Interviewer: The target is a DUF1659 domain-containing protein from Romboutsia, or possibly one domain of it: MAVTVLNNPAGLRLKFDLGKDDLTGKTKVKSKTFSNVKYNASNEDVYEVASAIESLQEYPVLEVAKIDNTTLA

The starting design is an 87-residue minibinder: SSEELRIFRAVMLDIISAIPDKKSPYVADVKREASRLVRRSDVDAKRQARLFLRSLERLMRKYSRDEKVLMILRNLSIIVKKMFLGQ

Backbone model:
Amino acid sequence: MAVTVLNNPAGLRLKFDLGKDDLTGKTKVKSKTFSNVKYNASNEDVYEVASAIESLQEYPVLEVAKIDNTTLA
Amino acid sequence: SSEELRIFRAVMLDIISAIPDKKSPYVADVKREASRLVRRSDVDAKRQARLFLRSLERLMRKYSRDEKVLMILRNLSIIVKKMFLGQ
């Protein structure tokens, strides 16, 4: 029997630079993953959404990642 | 479906909650429009996204002389279009 491939919606993960922790001196980082990215979304469109999210809030973005979700049955 | 609608609400509320200047009138307006849409379970996620986009367009007219607010509203519109409307 042939393997069935299901391309589920992807995630958009952003890592934010929260600045340095005054007590430890280490850079604080926070990651957030936004659901409902089309599995076949172009890299350009994903990056445009990430840039729009960055522009809406105060912390710089250190990383933009598309997280693909594939189910095999 | 109700899961698609839940995802739309969760994603948009997360993004809106991160906007600084929490006491500004435009942030209150955006939050109010998003809250109104969360209470409308009688439409699907794409319809919700279109309604929210119309709300953002109304707010762009309301704040048409404030370029910083317009930039925020345009970026919200980009997110809605790209993530939920396939545009």

How does it sit?

Designer: The structures and outcomes here all come from computation, and none has been tested experimentally. The binder's fourth helix lies along a target helix, with Ile72, Asn75, Leu76, Ile78, Ile79 and Met83 covering a mostly nonpolar stripe made of the target's Val49, Ala52, Ile53 and Leu56. Binder Lys82 forms salt bridges with target Asp45 and Glu48. On the first helix, Asp14 pairs with target Lys32, while Ile7, Val11 and Ile15 meet the target's Phe34 to Asn36 stretch. Binder Phe84 also touches that Asn36, and Pro20, in a loop, rests against target Gln57.

Interviewer: Take the best design so far as the template for each step. What does M83K do?

Designer: It is predicted to destabilize the complex severely. Met83 lies against target Val49, and with lysine no reliable pose emerges. A charge is probably costly beside that nonpolar side chain.

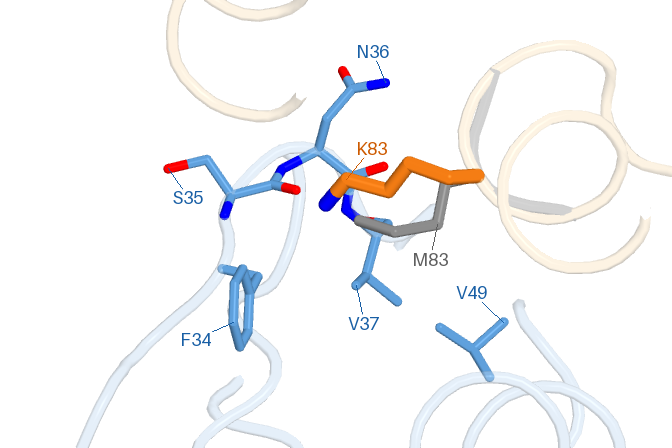
M83K laid onto the template's pose near target Phe34 to Val37 and Val49, with the old side chain gray, the new one orange and target residues blue. The close-ups each come from a single predicted structure, whose polar contacts are dashed; the text goes by what most predictions agree on, which may be fewer bonds.

Interviewer: And I78F, on the same helix?

Designer: That ranks far worse. Ile78 touches target Glu48 and Ala52, and phenylalanine keeps both while adding Val49. The contacts don't explain the loss, though the ring may be too bulky between the helices.

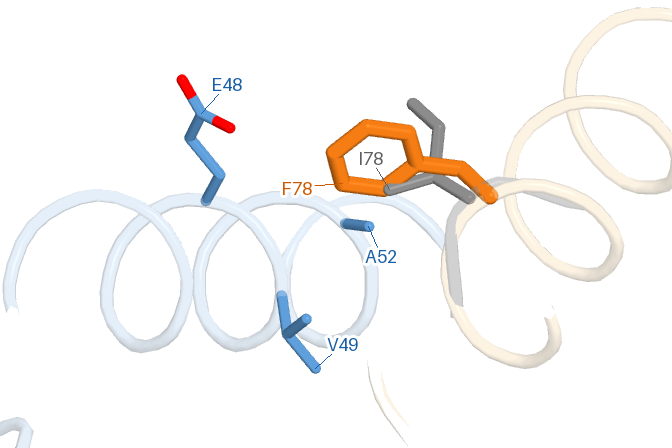
I78F with target Glu48, Val49 and Ala52.

Interviewer: What about L76S/M83W?

Designer: The pair underperforms badly in silico, leaving the binder without a dependable placement. Serine removes the nonpolar side chain that meets target Leu56, and tryptophan puts a large, rigid ring where methionine meets Val49. Either could be responsible.

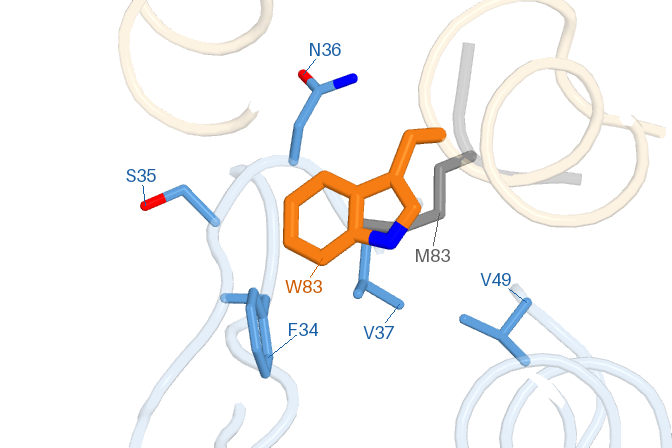
M83W laid onto the template's pose, with target Phe34 to Val37 and Val49.

Interviewer: How does I19Y/G86A, in the binder's loops, fare?

Designer: It is predicted to weaken binding greatly. Tyr19 settles against target Leu56, which isoleucine only grazes, and Ala86 makes a backbone hydrogen bond to target Lys38 where glycine has no lasting contact. However, binder Pro20 loses target Gln57. The new contacts may come at the cost of loop shape, but the two substitutions can't be separated.

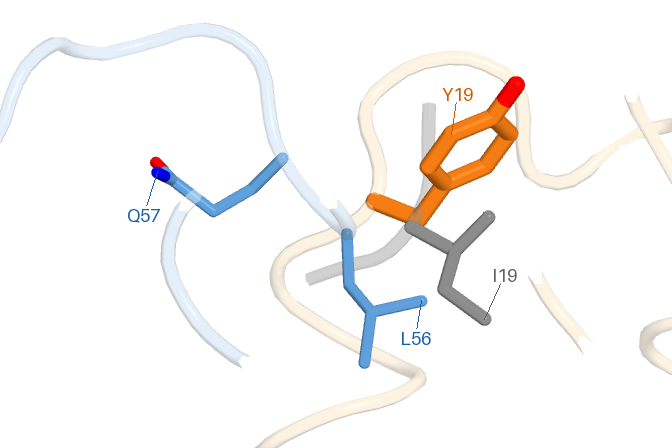
I19Y with target Leu56 and Gln57.

Interviewer: What happens with P20V?

Designer: It ranks much worse. Valine keeps proline's contact with target Gln57, adds Glu58, and forms a backbone-to-backbone hydrogen bond with Leu56. Nothing in those gains accounts for the result.

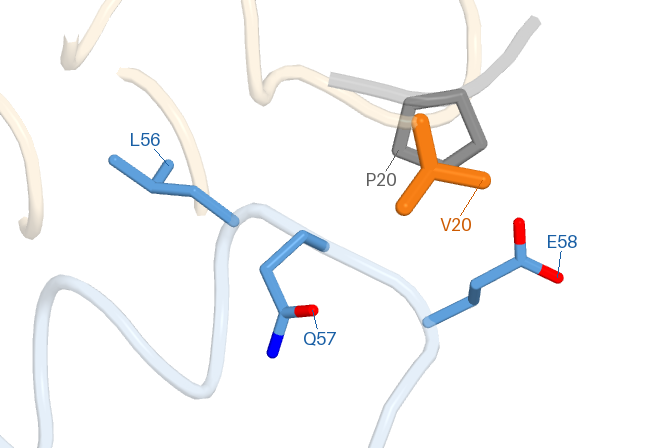
P20V with target Leu56, Gln57 and Glu58.

Interviewer: And V11K/M71Y?

Designer: Together they are predicted to destabilize the complex considerably. Position 11 shifts from target Ser35 to Phe34. Tyr71 contacts and hydrogen bonds to target Ser55, which methionine just brushes, while binder Phe84 loses target Asn36. A charge beside the Phe34 ring may be unfavorable, though the tyrosine could equally be at fault.

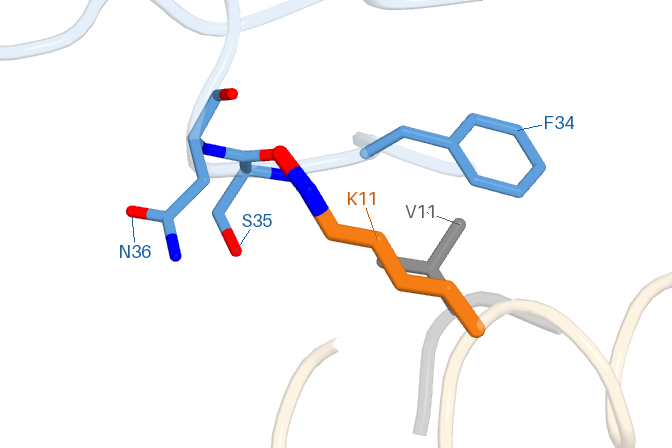
V11K with target Phe34, Ser35 and Asn36.

Interviewer: What does K82E/F84Y do?

Designer: It underperforms by a wide margin in silico, and the pose becomes uncertain. Lys82 lies against target Val49 and pairs with Asp45 and Glu48, so glutamate would turn attraction into repulsion. That is the likelier cause, but the hydroxyl added at position 84, by target Asn36, isn't tested alone.

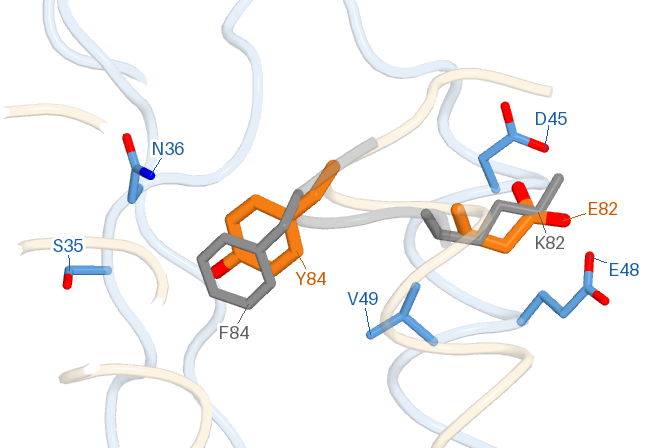
K82E/F84Y with target Ser35, Asn36, Asp45, Glu48 and Val49.

Interviewer: How about P20Q?

Designer: This ranks better and becomes the template. Unlike proline, glutamine has a backbone NH to offer, and it forms a backbone hydrogen bond with target Leu56 while touching Gln57 and Glu58. Binder Ile19 now meets target Leu56, though Phe84 lets go of Asn36. Valine makes the same contacts from position 20, so the bond alone can't be the explanation. Perhaps a flexible, polar side chain suits this loop better than a branched, nonpolar one.

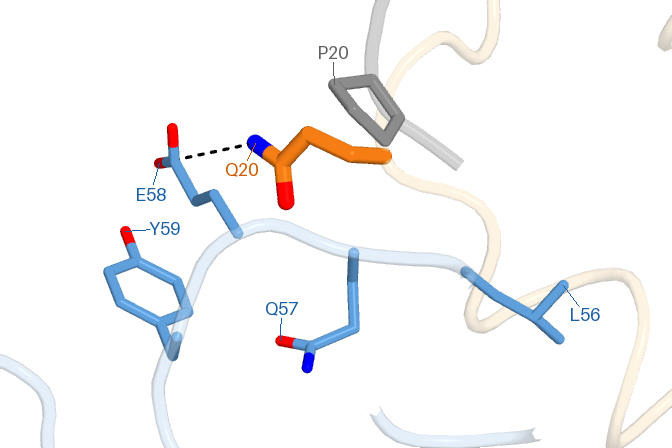
P20Q with target Leu56 to Tyr59.

Interviewer: From that template, what about V11L/Q20E?

Designer: The predicted binding is much weaker. Leu11 trades target Ser35 for Phe34. Glu20 keeps glutamine's contacts and adds a hydrogen bond to the backbone of target Glu58, but sits near that residue's negative charge. Binder Met83 gains target Val37, and binder Lys46 approaches target Lys38, another pairing of like charges. Repulsion is plausible, although the leucine may contribute.

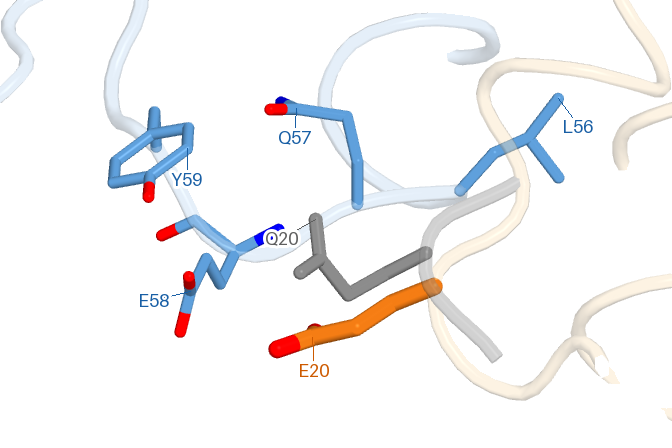
Q20E with target Leu56 to Tyr59.

Interviewer: What comes of I79V?

Designer: A far worse ranking. Ile79 spans target Val49, Ala52 and Ile53, whereas valine, one carbon shorter, reaches only Val49. The binder's Ile19 contact and Gln20 backbone bond with target Leu56 also disappear, though Asn75 gains a hydrogen bond to target Ser55. Isoleucine's full reach seems necessary to seat the helix.

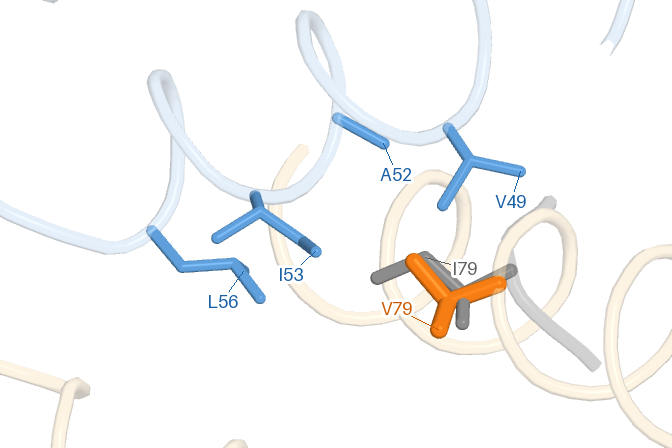
I79V with target Val49, Ala52, Ile53 and Leu56.

Interviewer: And M83P?

Designer: It is predicted to destabilize the complex sharply, with no trustworthy pose. Proline removes the long side chain that reaches target Val49, and it probably distorts the helix too, since it can't donate a backbone hydrogen bond.

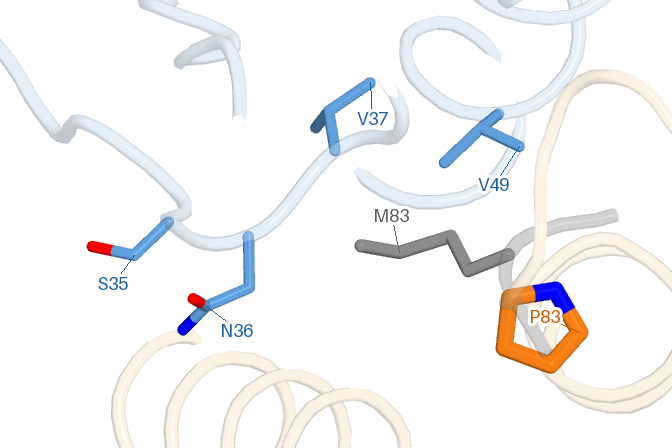
M83P with target Ser35, Asn36, Val37 and Val49.

Interviewer: How does N75Q compare?

Designer: It heavily underperforms the template in silico. Asn75 touches target Ala52. Glutamine keeps that, extends to Ser55 and hydrogen bonds with it, but binder Ile19 loses target Leu56. The extra length may disturb the fit nearby.

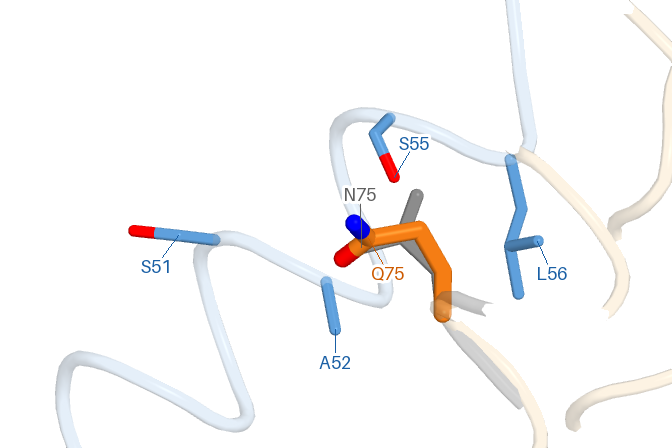
N75Q with target Ser51, Ala52, Ser55 and Leu56.

Interviewer: What about D14A, on the first helix?

Designer: It is predicted to weaken binding drastically, and the binder has no convincing placement. Asp14 forms the salt bridge with target Lys32 and lies against Phe34. Alanine has neither the charge nor the reach, which suggests that aspartate anchors this helix.

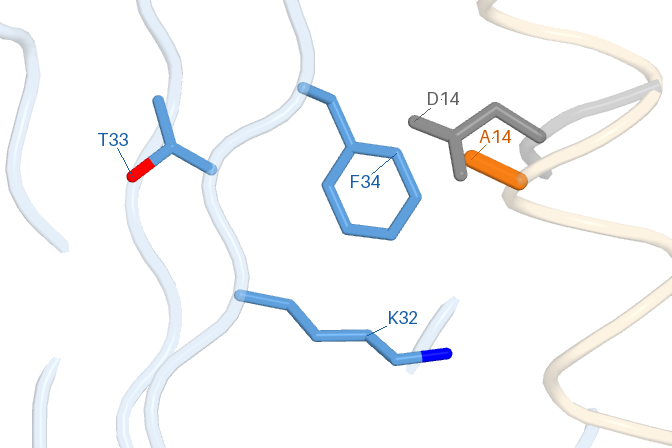
D14A with target Lys32, Thr33 and Phe34.

Interviewer: And A18G?

Designer: That ranks worse. Both residues only skim target Leu56 and Gln57, so the differences lie elsewhere. Binder Asp14, Ile19 and Ile79 lose their contacts with target Phe34, Leu56 and Val49, respectively, while Met83 and Phe84 pick up target Asn36. Glycine may loosen the end of the helix and let the binder shift.

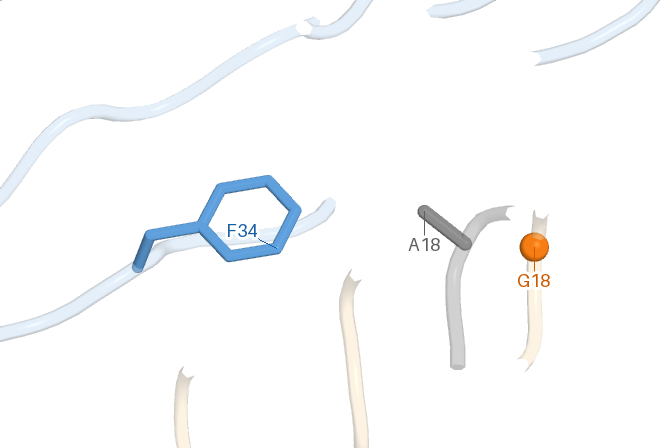
A18G with target Phe34.

Interviewer: What does N75K do?

Designer: The complex is predicted to be far less stable. Lysine keeps target Ala52 and adds Ser55, and binder Ile19 again loses target Leu56. Glutamine does much the same without a charge, so length looks like the shared problem.

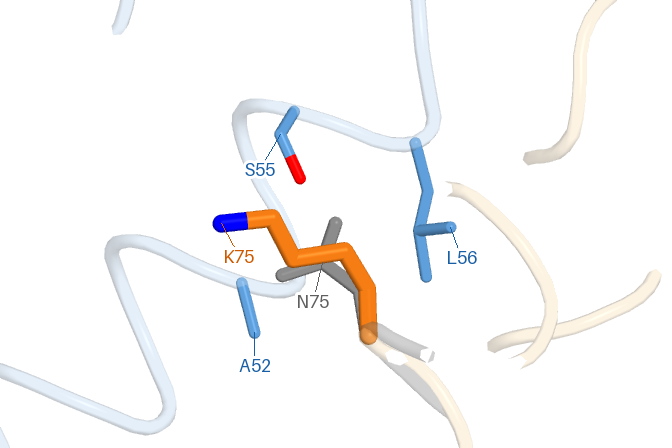
N75K with target Ala52, Ser55 and Leu56.

Interviewer: How does I7T fare?

Designer: It outperforms the template in silico and takes its place. Ile7 touches target Asn36, whereas threonine makes no consistent contact. That doesn't explain the gain, though a smaller, polar residue may be more comfortable beside a polar loop.

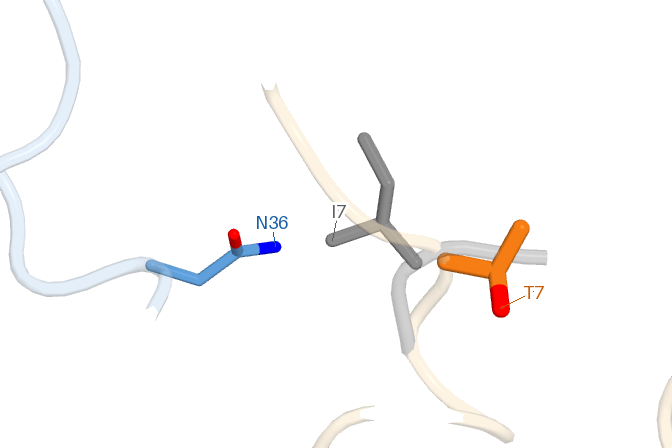
I7T with target Asn36.

Interviewer: With Thr7 in place, what does Q20P do?

Designer: It is predicted to weaken binding. Proline retains target Gln57 but gives up Glu58 and the backbone bond to Leu56, and binder Ile19 loses Leu56 too. This mirrors the earlier exchange, and the template keeps Gln20.

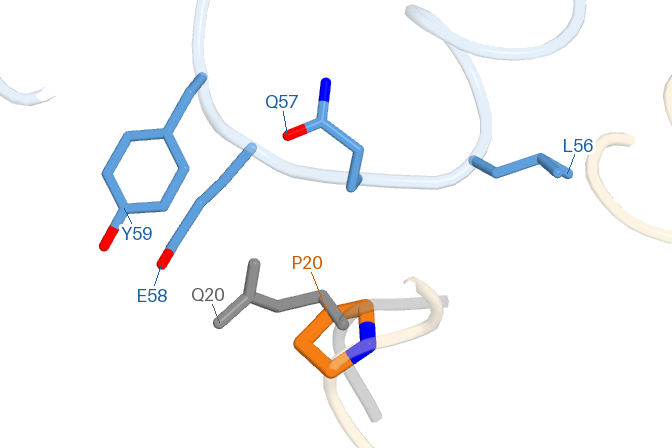
Q20P with target Leu56 to Tyr59.

Interviewer: And Q20P/S64P?

Designer: That ranks better and becomes the template. Pro20 again keeps only target Gln57, and neither serine nor proline at position 64 holds a contact with the target. Binder Asn75 gains target Leu56, Met83 gains a backbone hydrogen bond to Asn36, and Ile79 loses Val49. Since Q20P alone ranks worse, the gain points to S64P. Proline may stiffen the loop leading to the fourth helix and help position it.

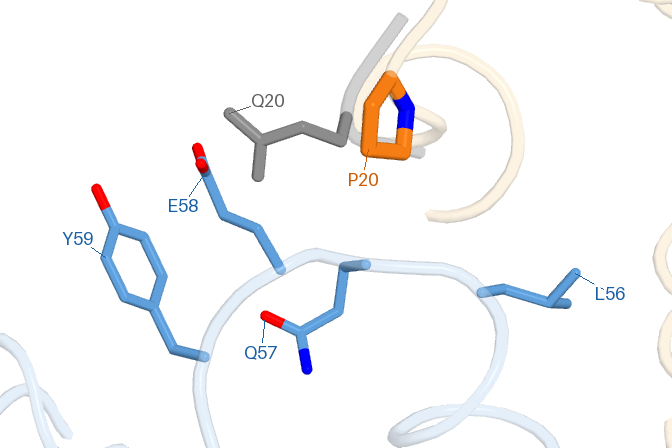
Q20P from the Q20P/S64P variant, with target Leu56 to Tyr59.

Interviewer: Which design is best overall?

Designer: The one from that step: SSEELRTFRAVMLDIISAIPDKKSPYVADVKREASRLVRRSDVDAKRQARLFLRSLERLMRKYPRDEKVLMILRNLSIIVKKMFLGQ

It differs from the start only by I7T/S64P, yet ranks far better, and its interface is confidently predicted. In this model, Thr7 does touch target Asn36.

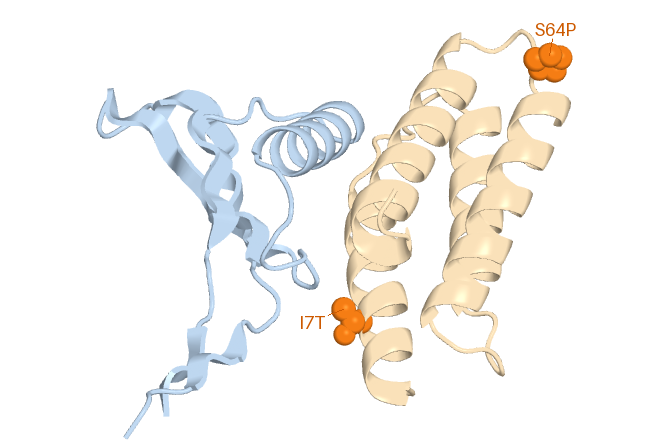
The final complex, with the target pale blue, the binder pale orange and the side chains that differ from the start as orange spheres.

Interviewer: So what does this target want from a binder?

Designer: The predictions favor a closely fitted nonpolar surface against target Val49, Ala52, Ile53 and Leu56, with complementary charges on either side. On the binder, that means isoleucine at 78 and 79, methionine at 83 and compact asparagine at 75, with Ile15, Ile19, Ile72 and Leu76 completing the surface. An acid at 14 should face target Lys32, and a base at 82 should face Asp45 and Glu48, although position 82 is changed only as part of a pair.

Around that core, the predictions favor threonine at 7, alanine over glycine at 18, and proline at 64. Glutamine outranks proline at 20 when position 64 is serine, and is untested alongside Pro64.

They disfavor a ring at 78, a shorter side chain at 79, longer ones at 75, lysine or proline at 83, valine at 20, and probably an acid near target Glu58. Extra contacts alone are a poor guide, since several variants add hydrogen bonds and still rank far worse.